User: The target is an Actinomycetes protein of peptidase inhibitor family I36, possibly a single domain of it: MPSITRLASRATVLATAFGAAVALASGPASASTSMKGWSPQCDWGKACIRLASDAGRWWNLNSCGYNPINDRYSWAKAHGNAFTVTYVNGTWDRVEAWTERPLDGNNTVIKVDVHC

The starting binder is this nanobody: EVQLVESGGGLVEAGGSLRLSCVASGLTFSRYNMAWFRQVPGQEREFVSHITAVDGSTYYADSVKGRFTISRDNAKNAMYLQMNELKPDDTAVYYCAAELSEYYSLGVYKPYQFWGQGTQVTVSS

This is the structural model for those sequences.
Amino acid sequence: MPSITRLASRATVLATAFGAAVALASGPASASTSMKGWSPQCDWGKACIRLASDAGRWWNLNSCGYNPINDRYSWAKAHGNAFTVTYVNGTWDRVEAWTERPLDGNNTVIKVDVHC
Amino acid sequence: EVQLVESGGGLVEAGGSLRLSCVASGLTFSRYNMAWFRQVPGQEREFVSHITAVDGSTYYADSVKGRFTISRDNAKNAMYLQMNELKPDDTAVYYCAAELSEYYSLGVYKPYQFWGQGTQVTVSS
């Protein structure tokens, strides 16, 4: 059950100094795989939404049904499953299967429902 | 006709608690996801909390996590919001909302189709 909150990630992600992180990664870098939906692209077969603040960052949704979200997104891309993006004010946009479309990047997304 | 009726709002001092109720009629309550939203006059309505129909999973806005608890009682056709450690910023009209769970939907899924009239919560400093 992912219980990821986005409060800490907002400040940390933007200030990521990718300095030579090699020294503190004395264990293998892959030894503790983080659970991530972030990718520079929309991976094949995924329902995807693209950050409003960074067009190089896509959130790839991993679960049918309710996916909690707490940020602004400007673009959506669907593969075989349509999904519905719901905003903080309760309005929504539908993304049909095998389509892509703009989202309201000025309105915070609170959830995505992936229709499986 | 579907009706959602909120109650339990009132005036409370900061740090206090309130428990909101939403009673539904005209729908098969156990098939509906339920949510709380709130609105300050002159501002857009904002999400507070959601509880699913199928397994009772709960979700919260970051601003209320750890302070608010959503629950439901299908036998009473009711949803509740326990609000603890209230802050002046929690002052708003609180709305109950309902959506048919996609598990039971025969058509296109539409979030939050039904809304109550709201109940005022005022938190004094």

Where do they meet?

Reply: Mostly on the target's strands. The binder's CDR3 covers target T84, T86, W92, K111, D113 and the loop residue H115, while CDR2 rests against target Y66. Numbering is sequential along each chain, with no antibody scheme. All structures and effects described here are computed predictions, not measurements.

User: What does K110Y do to predicted binding?

Reply: It strengthens predicted binding. The CDR3 lysine only grazes target W92, whereas tyrosine packs against it, probably because a flat ring offers tryptophan more surface than a flexible, charged chain does. This variant becomes the parent sequence, the baseline for further replacements.

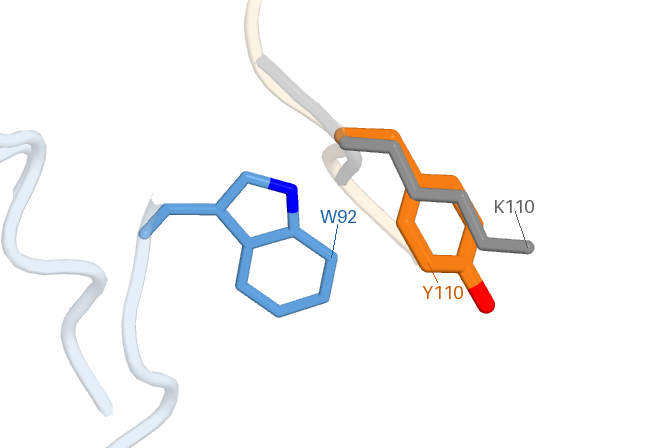
K110Y is shown beside target W92, with the old side chain gray, the new one orange and the target blue. In every panel, a dashed line is a polar contact in that particular model; a bond that most other predictions lack is treated as absent in the text.

User: Does Y109R/Y112M improve the expected affinity?

Reply: No, expected affinity drops sharply, and the parent sequence stays. In CDR3, Y109 lies against target T84, D113 and H115 and hydrogen-bonds to K111 and D113, while Y112 rests on target T86 and K111. The variant cannot be placed reliably on the target. Losing both rings may be the cause, but their effects can't be separated.

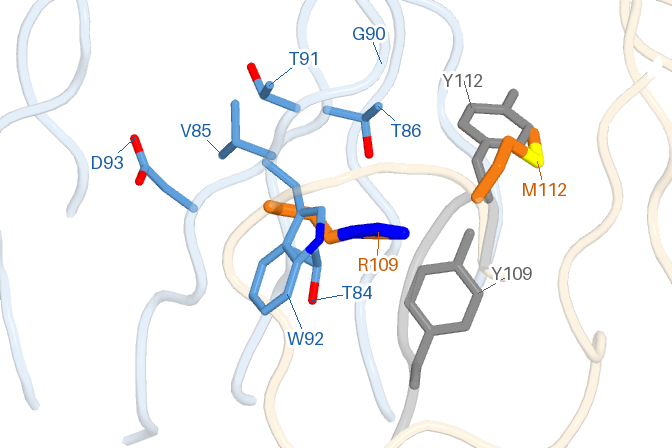
Y109R/Y112M is overlaid on the parent pose near target T84, T86 and W92.

User: Should P111T be avoided?

Reply: Yes, predicted binding falls steeply. This CDR3 proline nestles against target T84, T86 and W92, and with threonine no dependable arrangement emerges. Proline is kept, and its compact ring probably both fits this patch and restrains the loop.

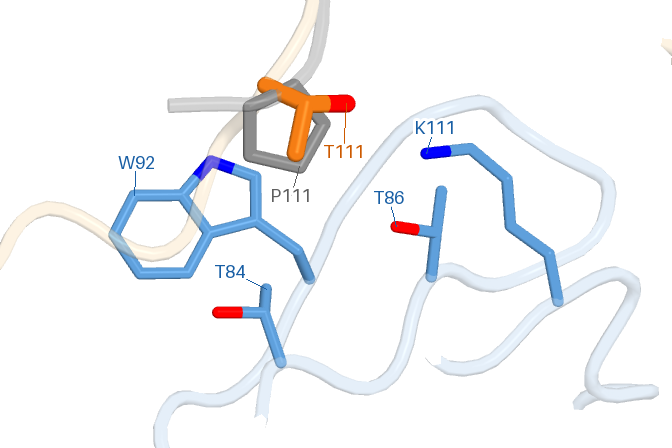
P111T is overlaid on the parent pose among target T84, T86, W92 and K111.

User: With Y109H, is modelled binding tightened or loosened?

Reply: Greatly loosened, going by the prediction, so the parent sequence stands. Tyrosine packs and hydrogen-bonds around target D113, but the histidine variant's placement is uncertain. A smaller, more polar ring seems a poor substitute at this CDR3 position.

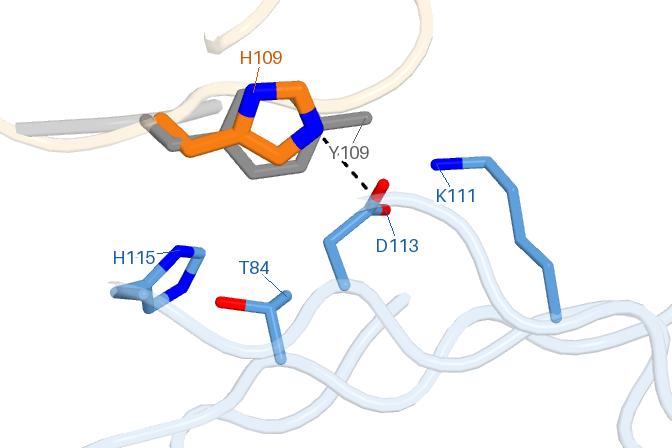
Y109H is shown with target T84, K111, D113 and H115.

User: Compared with the parent sequence, does E102S/P111M have improved predicted binding?

Reply: No, predicted binding declines heavily, and neither replacement is kept. In CDR3, E102 touches and hydrogen-bonds to target H115, and P111 sits on target T84, T86 and W92. No trustworthy structure shows the new contacts. Serine may be too short and methionine too flexible, but either could account for the loss.

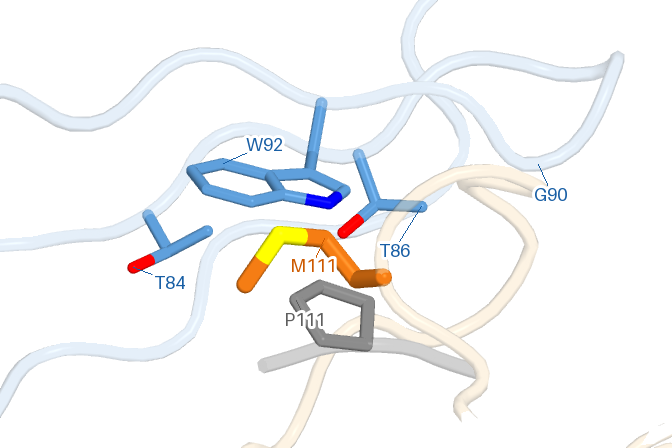
P111M is overlaid on the parent pose near target T84, T86, G90 and W92.

User: Describe the computed binding consequence of Y59N/Y109F.

Reply: Improvement, as computed, making this the parent sequence. In CDR2, Y59 lies against target Y66 and P68, while N59 keeps only P68. In CDR3, F109 still packs against target D113 and H115. It gives up the T84 contact and tyrosine's hydrogen bonds, and its backbone now bonds to target R94.

Binder H50 also gains contact with target K111, and binder T52 with target Y66. The interface may be settling into a closer fit, though neither replacement can be credited alone.

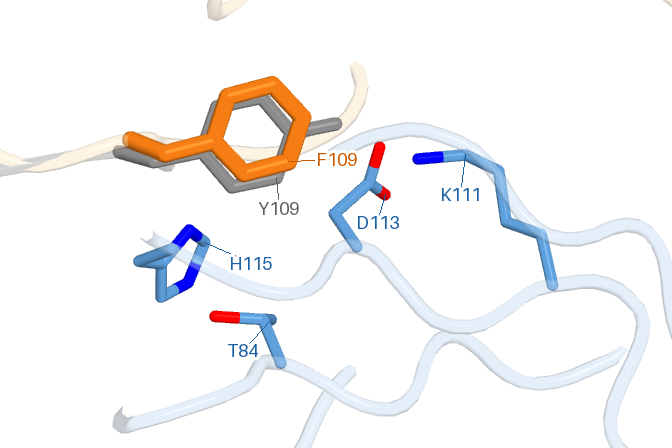
Y109F is shown with target T84, K111, D113 and H115.

User: What does Y112V do to modelled binding?

Reply: It weakens modelled binding severely, so Y112 stays. This CDR3 tyrosine spans target T86 and K111, while the valine variant has no reliable placement. A short, branched side chain probably cannot cover the same surface.

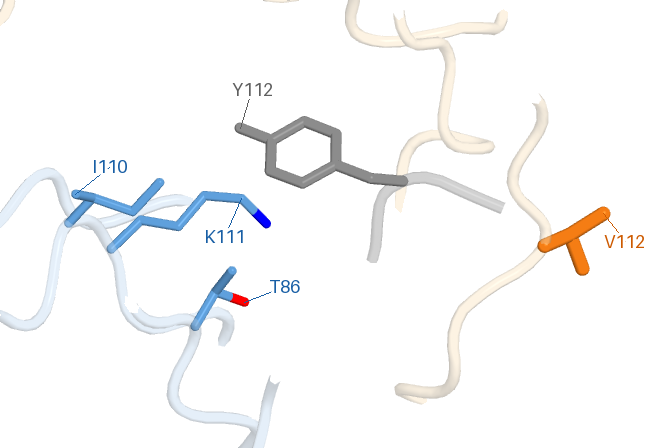
Y112V is overlaid on the parent pose beside target T86, I110 and K111.

User: Does N59Q improve predicted affinity?

Reply: Yes, predicted affinity improves, and Q59 joins the parent sequence. Like asparagine, it touches target P68, but it adds hydrogen bonds to target Y66 and the backbone of I69 and I110. The extra methylene probably brings this CDR2 amide within reach. A close approach between the negative charges of binder E102 and target D113 also disappears.

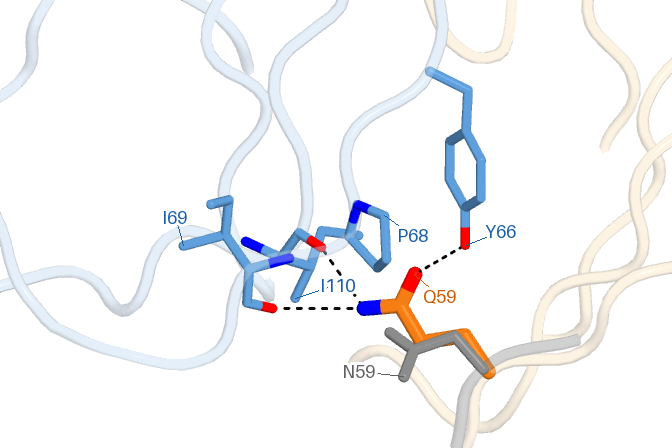
N59Q is shown with target Y66, P68, I69 and I110.

User: Should F109Y/Y112F be avoided?

Reply: Yes, computed binding drops, and the parent sequence is unchanged. Y109 retains phenylalanine's contacts and regains packing on target T84 and hydrogen bonds to K111 and D113. F112 touches target T86 and K111 just as tyrosine does. These contacts don't explain the decline, and either CDR3 replacement could be responsible.

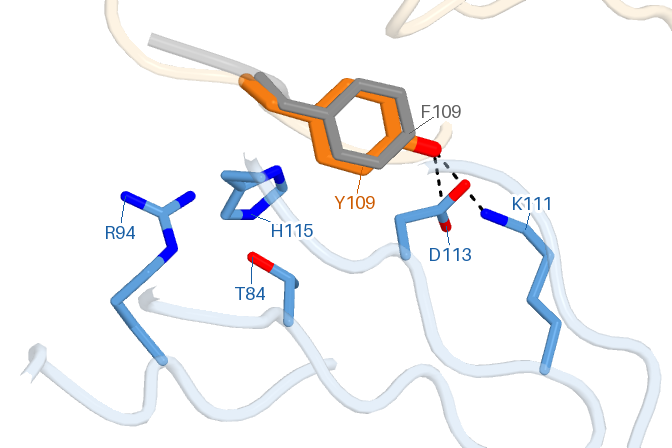
F109Y is shown with target T84, R94, K111, D113 and H115.

User: With T52R/E99D, is binding expected to tighten or loosen?

Reply: It is expected to loosen a great deal, so both are discarded. T52 in CDR2 rests on target Y66, and E99 in CDR3 forms a salt bridge with target K111. The variant's own contacts are uncertain. Arginine might crowd Y66, or the shorter aspartate might fall short of K111.

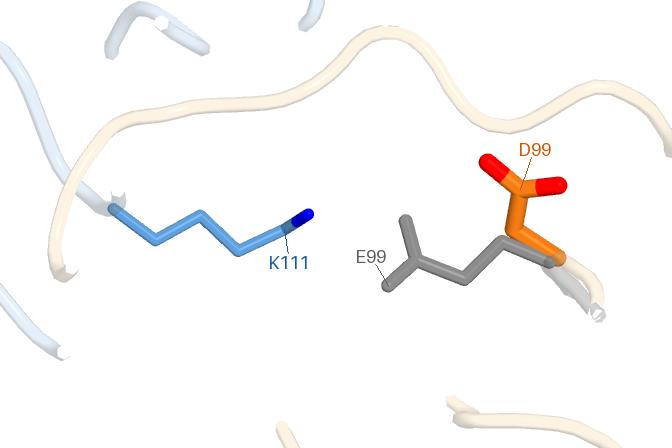
E99D is overlaid on the parent pose beside target K111.

User: Against the parent sequence, does the P111Q version show better modelled binding?

Reply: No, modelled binding is far weaker, and proline remains. Its fit against target T84, T86 and W92 gives way to an ill-defined complex. As with threonine, the likely problem is losing the ring that shapes CDR3 and packs here.

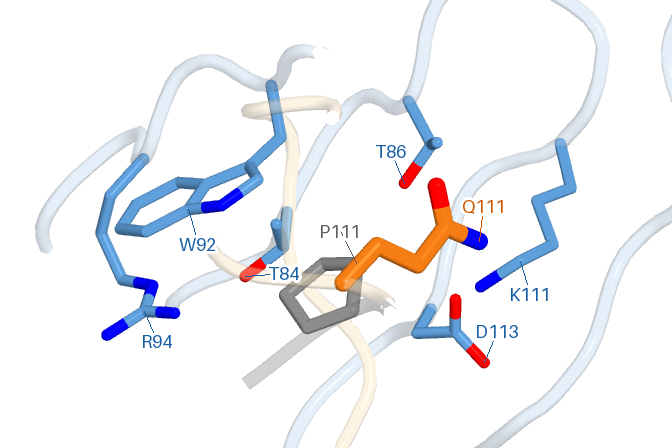
P111Q is overlaid on the parent pose near target T84, T86, W92 and R94.

User: What is the predicted binding consequence of H50F?

Reply: Decline, by the prediction, so H50 is retained. Both rings pack from CDR2 against target Y66 and K111, leaving the result unexplained by contacts. Histidine's smaller size or polarity may suit these neighbours better.

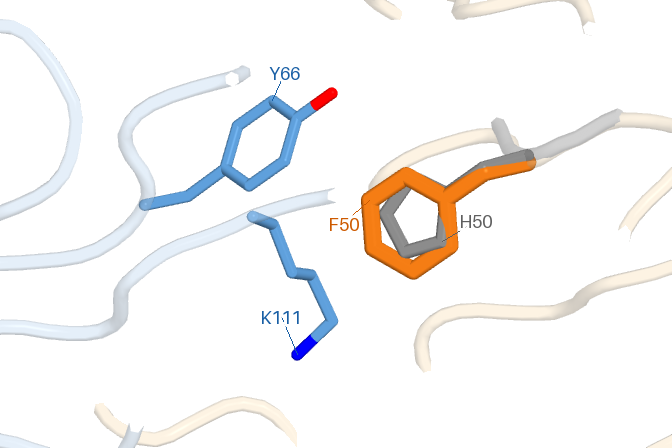
H50F is shown with target Y66 and K111.

User: What does E99Y do to computed binding?

Reply: It weakens computed binding greatly and is not adopted. The CDR3 glutamate pairs with target K111, although it lies near the like-charged target D113. Tyrosine yields no credible placement. Removing that repulsion apparently cannot make up for losing the salt bridge or adding bulk.

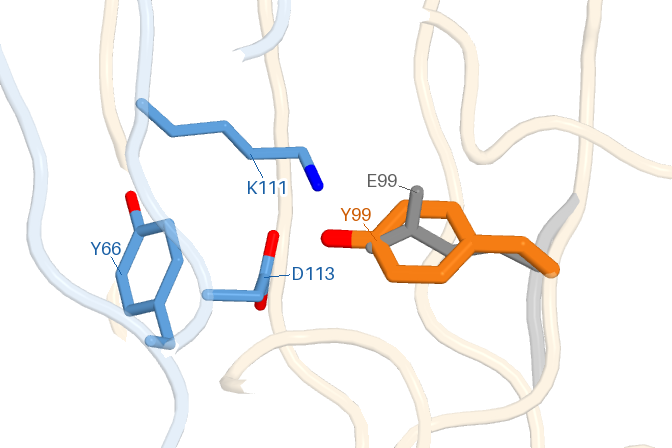
E99Y is overlaid on the parent pose among target Y66, K111 and D113.

User: Is Q59G predicted to improve affinity?

Reply: No, predicted affinity drops a long way, so Q59 stays. Glycine makes no lasting target contact, forfeiting the packing on P68 and the hydrogen bonds to Y66, I69 and I110. Binder H50 gains a hydrogen bond to target Y66, apparently too little to compensate, and binder E102 again approaches the negative charge of target D113.

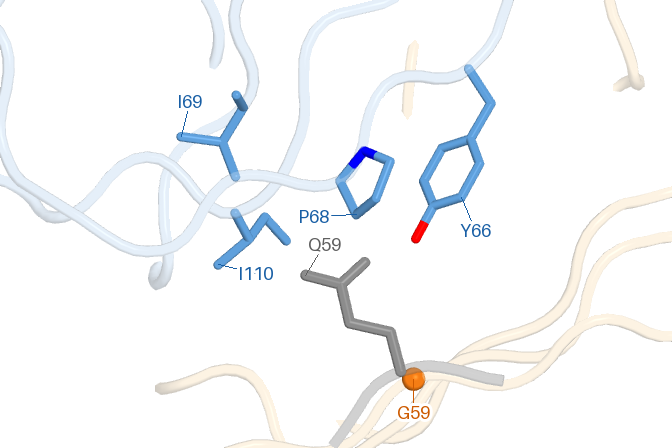
Q59G is shown with target Y66, P68, I69 and I110.

User: Should Q59H/Y112H be avoided?

Reply: Yes, modelled binding falls sharply, and the parent sequence holds. The variant replaces both the CDR2 amide bonded to target Y66, I69 and I110 and the CDR3 tyrosine lying on target T86 and K111. Its placement is too uncertain to interpret. Histidine may match neither glutamine's bonding geometry nor tyrosine's breadth, but their shares of the loss are unknown.

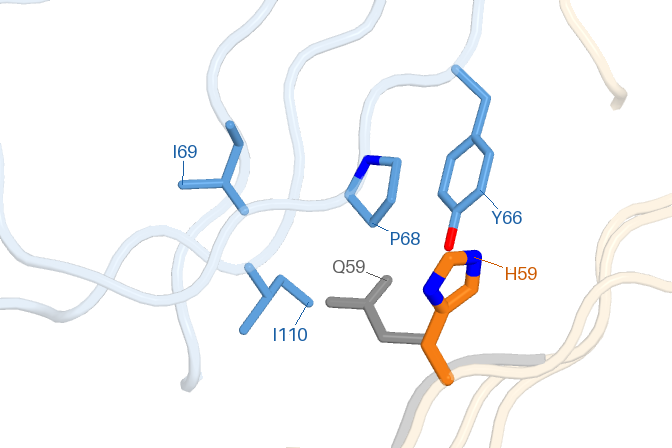
Q59H is overlaid on the parent pose among target Y66, P68, I69 and I110.

User: Which design is best overall?

Reply: The one carrying Y59Q/Y109F/K110Y, which is predicted to bind far better than the starting nanobody: EVQLVESGGGLVEAGGSLRLSCVASGLTFSRYNMAWFRQVPGQEREFVSHITAVDGSTQYADSVKGRFTISRDNAKNAMYLQMNELKPDDTAVYYCAAELSEYYSLGVFYPYQFWGQGTQVTVSS

Its interface is modelled with confidence and extends into the framework. Binder F37 lies against target N89 and G90, while binder E44 and R45 hydrogen-bond to N89. Binder F47 packs against target V88 and I110 and pairs backbones with V88, and binder D62 hydrogen-bonds to target N70.

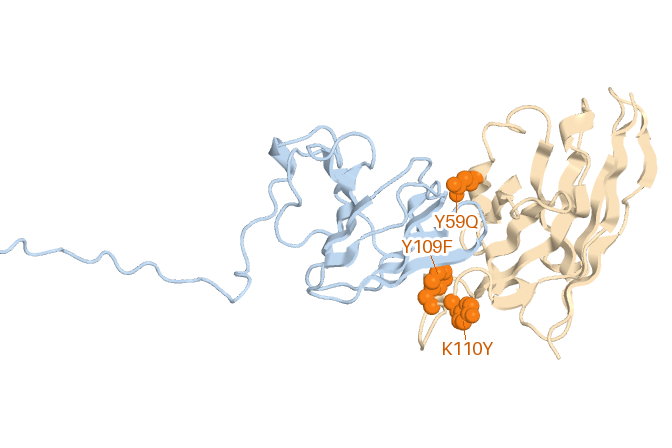
The whole final complex is shown with the target pale blue, the binder pale orange and the Y59Q/Y109F/K110Y side chains as orange spheres.

User: What does this target want from a binder?

Reply: The predictions favor a run of rings in CDR3: F109 on target D113 and H115, Y110 on W92, P111 on T84, T86 and W92, and Y112 on T86 and K111. They also favor polar binder side chains with enough reach, namely Q59 for target Y66 and the nearby backbone, and E99 for target K111.

On the binder, they disfavor replacing P111, shrinking Y112 to valine, stripping the side chain from position 59, or placing histidine at 109, tyrosine at 99 or phenylalanine at 50. Keeping T52 against target Y66 and E102 against target H115 also fits the predictions, though less firmly, since each changes only alongside another residue.